A valine sits in the middle of a helical patch on FliS, a flagellar secretion chaperone from Gammaproteobacteria, with basic residues to one side and a pair of glutamines to the other. The binder addressing this patch is a nanobody.

Target sequence: MNLALKKQFIKQYSDNYVETAVSEATPHKLVEMLYDAATRNIKLAKVFIQQGNNEKKSEHINKALAIINALRAGVDMDKGGEVAGNLFDLYDYCYRRLFEASLKNDTEVLDEILSHITSVSEAWKDMPENYRRASKAQIDQMSA

Starting nanobody: EVQLVESGGGLVQAGGSLRLSCVASGITLDSDLSAWYRQPPGNERDWVATILDDETYDADSVKGRFTVSRDNAKNTLYLQMNSLEPEDTATYYCWDEDARIWGQGTLVTVSS

Folding the sequences together gives this model.
């Protein structure tokens, strides 16, 4: 693998990295931080569309896509029942629509995606204290 | 209940200045994306300026003349408009991203 291909592969991997390695946050806090980061990046993408700055828009869209993909990958479909299926479908929808909105610079679709993520984020933040400190396995059990 | 109430519009001569205010109730503006839009007579609503955290972003048509700011203690978004031109005549609207609501608008008329 030549040096140019190596750099491209490393850059692709690092571009998929989100601030998921924030110290020893609980699973609940980690997901909360992912929702906050996703919405912030989508809001910035809207601003850069309005300014006509396609480079900065794409940067923030790609960060939001990586975050939504991490959220989707974290859904336990084997144990999560209907709630897990609904979450997976929501993340899958948001991912596809976000990609489409970026191609068309469609801020109305970005607003729709923001609405969905904000709704899920608020529901996540409203969990009782014992659920907010629960492990991933415990959360998966409560969803079943 | 969440509301945004704009004020400060009026009639002003070209070259003049106005400061618009948008007072929020039911929500806190301090860490949210807030924006000003305007709708000229017979035209569609256009983006004017945005504030997110401490960063501001302006449309090219108003750059250097309009300044968006936020006073968190008063829960108020401002638009300082300087060097006004007749083309700035419009109804100005406040927008809050998290609440996804508009204010009622305040009319600015710039005469030649």
């Amino acid at each position: 693998m030549n040096l140019a291909l190596k750099k491209q592969f490393i850059k692709q991997y690092s571009d998929n990295y989100v601030e998921t390695a924030v110290s020893e946050a609980t699973p609940h806090k980690l997901v909360e931080m992912l929702y906050d980061a996703a919405t912030r990046n989508i809001k910035l993408a809207k601003v850069f569309i309005q300014q006509g700055n396609n480079e900065k828009k794409s940067e923030h869209i790609n960060k939001a896509l990586a975050i939504i993909n991490a959220l989707r990958a974290g859904v336990d479909m084997d144990k999560g029942g209907e709630v897990a299926g609904n979450l997976f479908d929501l993340y899958d929808y948001c991912y596809r629509r976000l990609f489409e909105a970026s191609l068309k610079n469609d801020t109305e679709v970005l607003d729709e995606i923001l609405s969905h993520i904000t709704s899920v984020s608020e529901a996540w933040k409203d969990m009782p204290e014992n659920y907010r400190r629960a492990s991933k396995a415990q959360i998966d059990q409560m969803s079943a | 209940e969440v509301q945004l109430v704009e004020s400060g519009g009026g009639l002003v001569q070209a070259g003049g200045s106005l400061r618009l205010s948008c007072v929020a109730s039911g929500i806190t503006l301090d860490s949210d994306l807030s924006a000003w839009y305007r709708q000229p007579p017979g035209n569609e609503r256009d983006w004017v300026a945005t504030i997110l955290d401490d960063e501001t972003y302006d449309a090219d048509s108003v750059k250097g003349r309009f300044t968006v700011s936020r006073d968190n203690a008063k829960n108020t978004l401002y638009l300082q408009m300087n060097s006004l031109e007749p083309e700035d005549t419009a109804t100005y609207y406040c927008w809050d991203e998290d609440a996804r609501i508009w204010g009622q608008g305040t009319l600015v008329t710039v005469s030649s």

Every structure and outcome here is a computed prediction, not a laboratory measurement. Numbering runs sequentially along each chain, without an antibody scheme, and all edits are to the binder.

At the start, the binder's Thr50 and Tyr57 in CDR2 rest against that valine, the target's Val47. The binder's Asp32, Asp53, Glu97 and Asp98 pair with the target's basic Arg40, Lys43 and Lys46, while its framework residues Tyr37 and Trp47 hydrogen-bond to the target's Gln50. This nanobody is the first working design, and a variant replaces it only by ranking higher.

Relative to the working design, is the variant with valine in place of Tyr57 a tighter or a looser binder?

Prediction: Far looser. The tyrosine covers the target's Val47, Phe48 and Gln51, whereas the valine variant cannot be placed reliably on FliS. Valine may be too short to span this largely nonpolar surface. Tyr57 stays.

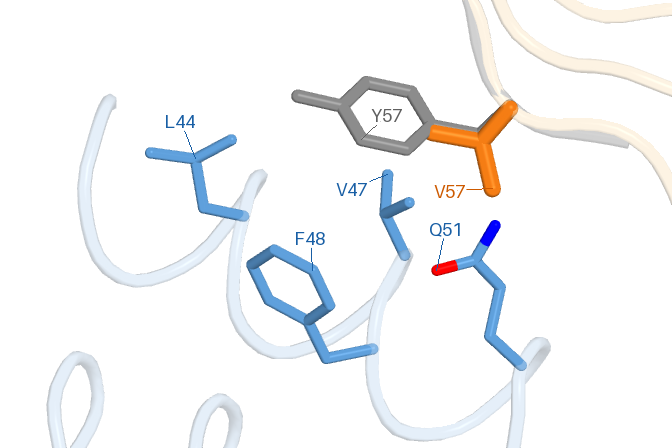
Valine (orange) in place of Tyr57 (gray), laid onto the earlier pose beside target Leu44, Val47, Phe48 and Gln51 (blue). In every panel, a dashed line is a polar contact in that particular model; the text goes by what most predictions agree on, which may be fewer bonds.

Is binding diminished in the variant with alanine in place of Leu52?

Prediction: Yes, diminished. This CDR2 leucine lies against the target's Leu44. Alanine touches both Leu44 and Arg40, but the binder shifts, picking up other contacts while losing both framework hydrogen bonds to the target's Gln50. Leucine's bulk probably helps set the binder's orientation, and it is retained.

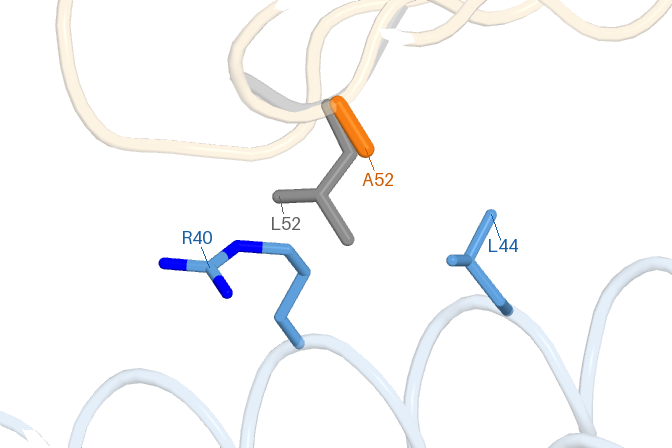
Alanine in place of Leu52 near target Arg40 and Leu44, with the old binder laid onto the new pose.

Would the variant with arginine in place of Glu97 bind better or worse than the working design?

Prediction: Much worse. From CDR3, the glutamate forms a salt bridge with the target's Lys46 and leans on Lys43 and Leu114, though it also lies near the acidic Asp111. With arginine, no dependable pose emerges. A positive charge facing two lysines plausibly costs more than any attraction to Asp111 repays, and the edit is dropped.

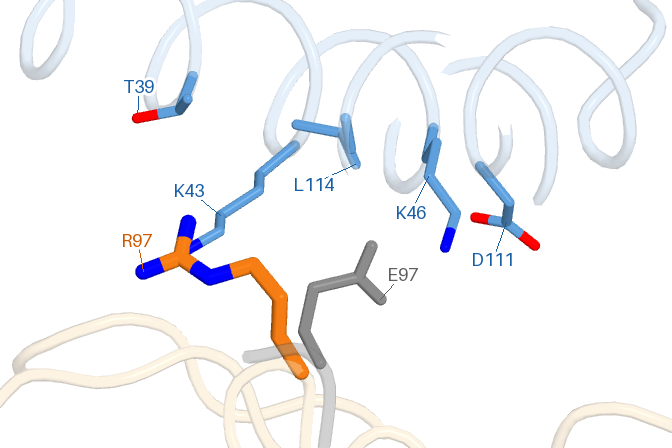
Arginine in place of Glu97, laid onto the earlier pose near target Lys43, Lys46, Asp111 and Leu114.

Would serine in place of Thr50 help or hurt the interaction?

Prediction: Help. Threonine presses on the target's Val47, while serine, a methyl group smaller, only grazes Val47 and Gln50. Elsewhere, the binder's Leu33 gains contact with the target's Val47, its Leu52 with Arg40, and its Arg100 with the backbone of Asp111. The smaller side chain may let its neighbors settle closer. Ser50 joins the working design.

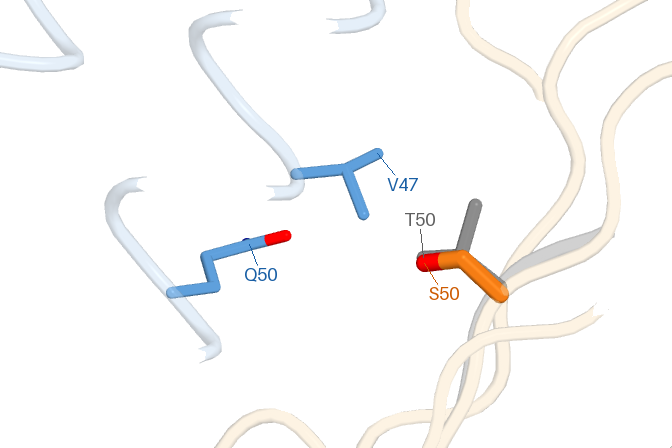
Serine in place of Thr50, with target Val47 and Gln50.

Is lysine in place of Leu33 likely to strengthen binding?

Prediction: No, it probably weakens it severely. Leu33, in CDR1, nestles against the target's Lys43 and Val47, and the lysine variant finds no convincing fit. The likely trouble is a positive charge placed beside another lysine and on a nonpolar surface. Leucine remains.

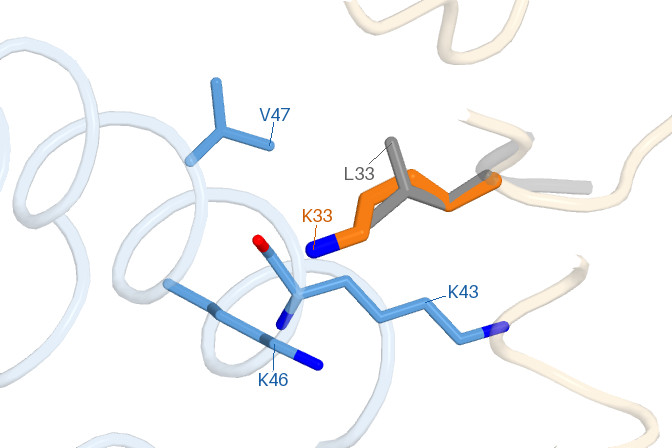
Lysine in place of Leu33, laid onto the earlier pose by target Lys43, Lys46 and Val47.

Would leucine in place of Asp58 disrupt binding?

Prediction: No, binding looks undisturbed. This CDR2 aspartate only brushes the target's Gln51. Leucine hydrogen-bonds to Gln51 through its backbone, which suggests that the side chain matters little here. With no clear gain, Asp58 is kept.

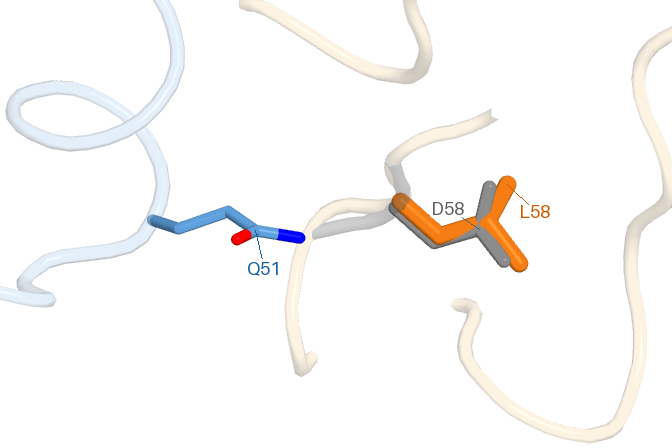
Leucine in place of Asp58, next to target Gln51.

Compared with the working design, does the variant with isoleucine in place of Tyr57 bind more tightly or more loosely?

Prediction: More tightly. Tyrosine by now touches the target's Leu44, Val47, Phe48 and Gln51, and isoleucine holds all but Leu44. The binder's Trp47 and Ser50 close onto the target's Val47, and its Glu55 gains a salt bridge to Arg40. In exchange, the binder's Asp32 loses its bridge to the target's Lys43, and its Glu97 leaves Lys43 and Leu114.

Isoleucine may be compact enough to let neighbors approach while reaching farther than valine. Valine was tried alongside Thr50, however, so that comparison is imperfect. Ile57 is carried forward.

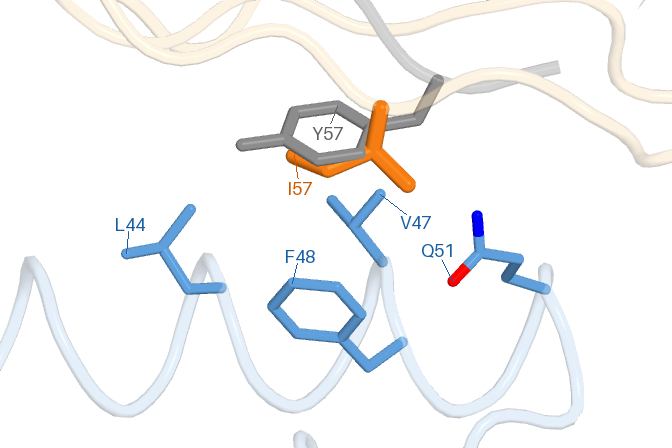
Isoleucine in place of Tyr57, with target Leu44, Val47, Phe48 and Gln51.

Is binding diminished with methionine in place of Leu33?

Prediction: Yes, it is. Both side chains lie against the target's Lys43 and Val47, so the contacts do not explain the loss. Perhaps the flexible, unbranched methionine fills the space less neatly. The working design is unchanged.

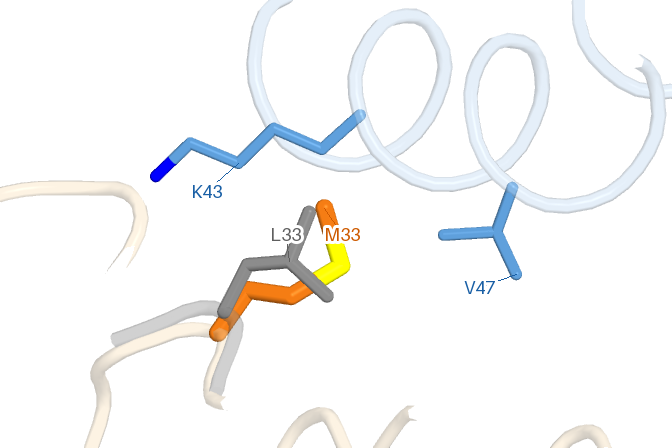
Methionine in place of Leu33, beside target Lys43 and Val47.

Would the variant with histidine in place of Glu55 bind better or worse than the working design?

Prediction: Far worse. This CDR2 glutamate pairs with the target's Arg40 and rests on Leu44, and with histidine the binder's placement becomes uncertain. Histidine offers the arginine no negative charge, and its ring may also fit poorly. Glu55 stays.

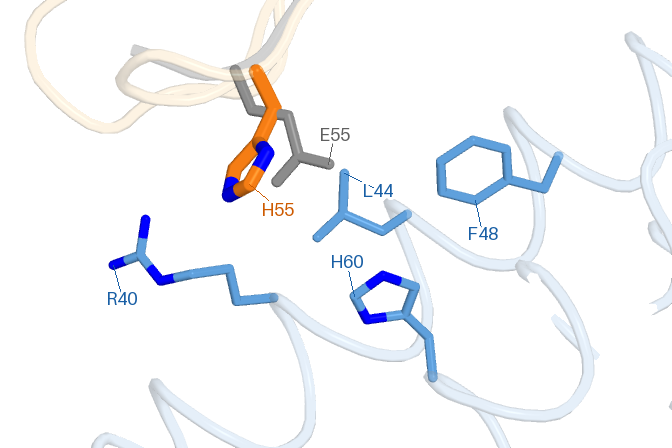
Histidine in place of Glu55, among target Arg40, Leu44, Phe48 and His60.

Would lysine in place of Arg100 help or hurt the interaction?

Prediction: Neither, really. The CDR3 arginine forms a salt bridge with the target's Asp111 while sitting near the like-charged Lys46. Lysine keeps that awkward neighbor and loses the bridge, which therefore seems to contribute little. Arg100 remains.

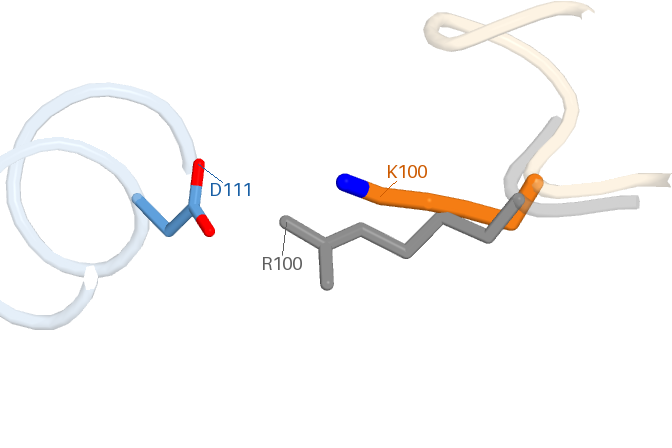
Lysine in place of Arg100, with target Asp111.

Is isoleucine in place of Leu33 likely to strengthen binding?

Prediction: No, it is expected to weaken it greatly. Leucine lies on the target's Lys43 and Val47, but its isomer yields no trustworthy pose. The two match in size and are similarly nonpolar, so shape is the likely cause, since isoleucine branches closer to the backbone. The edit is set aside.

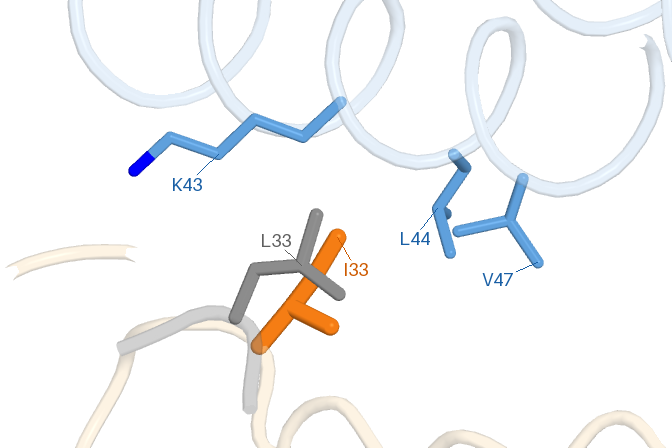
Isoleucine in place of Leu33, near target Lys43, Leu44 and Val47.

Would tryptophan in place of Asp54 disrupt binding?

Prediction: No, binding looks about the same. This CDR2 aspartate has no lasting contact with FliS, whereas tryptophan leans on the target's Arg40. Aromatic rings often sit well against arginine, but this added contact brings no evident benefit, and Asp54 is retained.

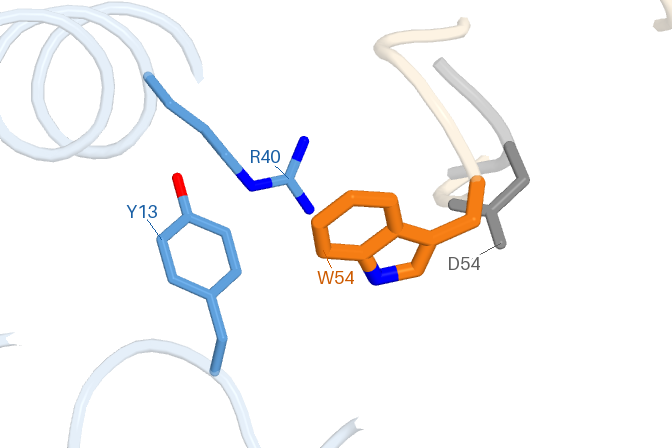
Tryptophan in place of Asp54, with target Tyr13 and Arg40.

Relative to the working design, is the variant with tyrosine in place of Asp98 a tighter or a looser binder?

Prediction: Looser. The CDR3 aspartate forms a salt bridge with the target's Lys43. Tyrosine finds no stable partner, and the binder's Leu33 also loses touch with that lysine. The acid may both balance the lysine's charge and hold it against Leu33. Asp98 stays.

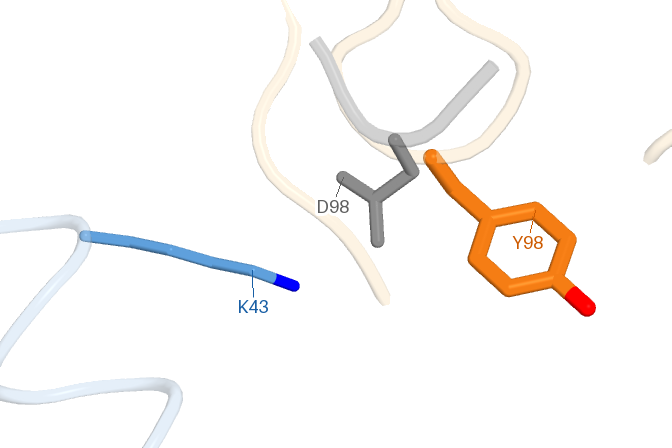
Tyrosine in place of Asp98, with target Lys43.

Is binding diminished in the variant with aspartate in place of Glu97?

Prediction: No, it is enhanced. Either acid pairs with the target's Lys46 and lies near its Asp111, so the contacts leave the gain unexplained. Possibly the shorter chain makes the same salt bridge while giving up less freedom of movement. Asp97 enters the working design.

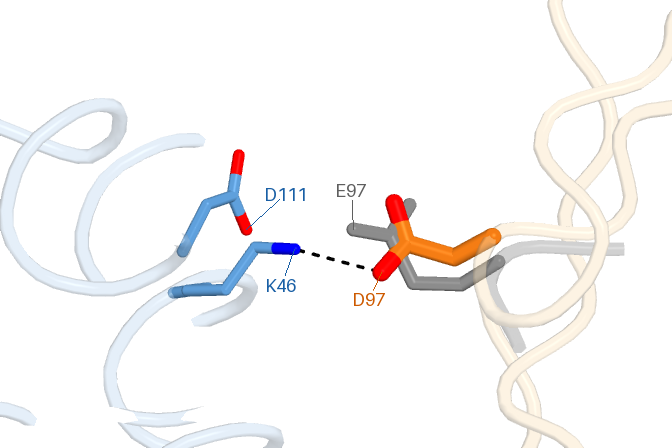
Aspartate in place of Glu97, near target Lys46 and Asp111.

With Asp97 now in the binder, would the variant with methionine in place of Leu33 bind better or worse than the working design?

Prediction: Much worse, a larger setback than the same edit caused before. Methionine again keeps leucine's contacts with the target's Lys43 and Val47, so they account for neither the loss nor its size. A preference for leucine's particular shape would fit every variant at this position, and Leu33 is kept.

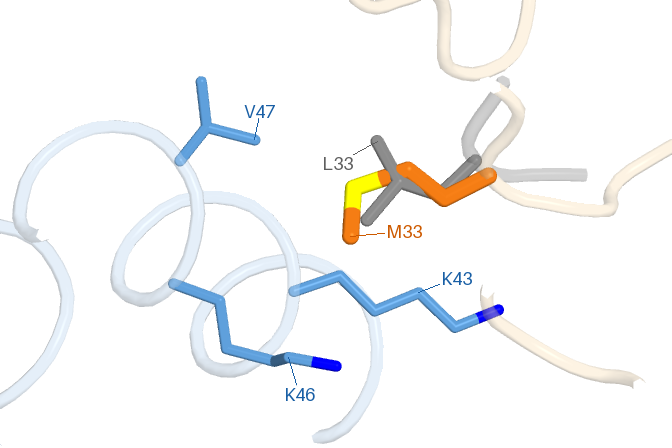
Methionine in place of Leu33, with target Lys43, Lys46 and Val47.

Would threonine in place of Ser50 help or hurt the interaction?

Prediction: Hurt, and badly. Both residues touch the target's Val47, and no change of contact explains the drop. Threonine's extra methyl group may crowd the center of the interface, which would agree with the earlier gain from removing it. Ser50 stays.

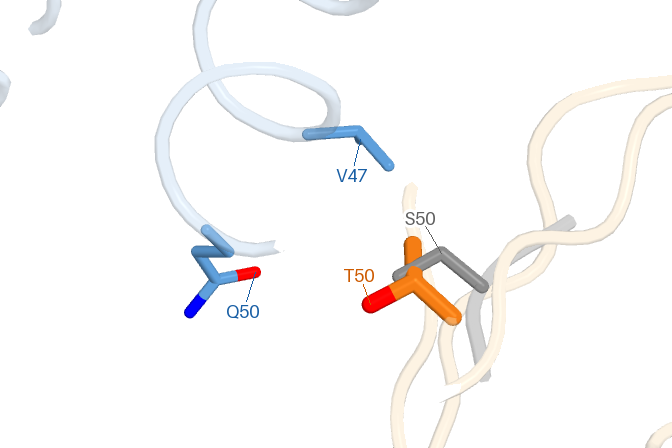
Threonine in place of Ser50, beside target Val47 and Gln50.

The best design overall carries serine in place of Thr50, isoleucine in place of Tyr57 and aspartate in place of Glu97. It is predicted to bind far better than the starting nanobody, and its interface is modelled with confidence.

Final sequence: EVQLVESGGGLVQAGGSLRLSCVASGITLDSDLSAWYRQPPGNERDWVASILDDETIDADSVKGRFTVSRDNAKNTLYLQMNSLEPEDTATYYCWDDDARIWGQGTLVTVSS

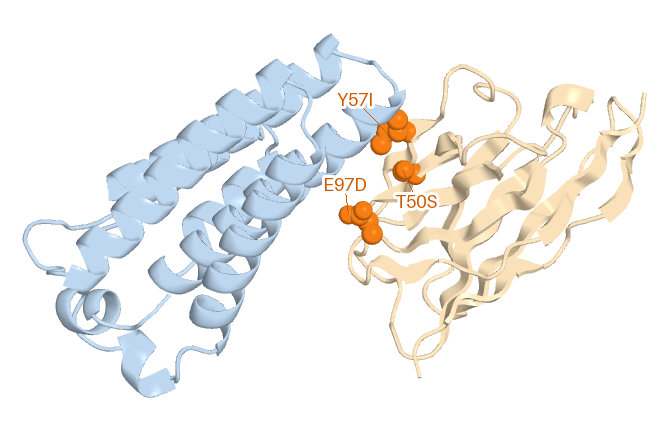
The whole final complex, with FliS pale blue, the nanobody pale orange and the side chains that differ from the start as orange spheres.

For this target, the predictions favor closely fitted side chains around Val47 of FliS. On the binder, that means leucine at 33, a small serine at 50 and isoleucine at 57, with leucine at 52 covering the target's neighboring Leu44. The framework's Tyr37 and Trp47 meet the target's Gln50, though no variant tests them.

Around this center, the predictions favor acids facing the target's basic residues: the binder's Glu55 and untested Asp53 toward Arg40, Asp98 toward Lys43, and aspartate in preference to glutamate at 97 toward Lys46. Binder positions 54, 58 and 100 each tolerate the one replacement tried, without gain. The edits to avoid are those that remove the negative charge at 55, 97 or 98, shrink 52 to alanine or 57 to valine, return threonine to 50, or exchange Leu33 even for a similar nonpolar residue.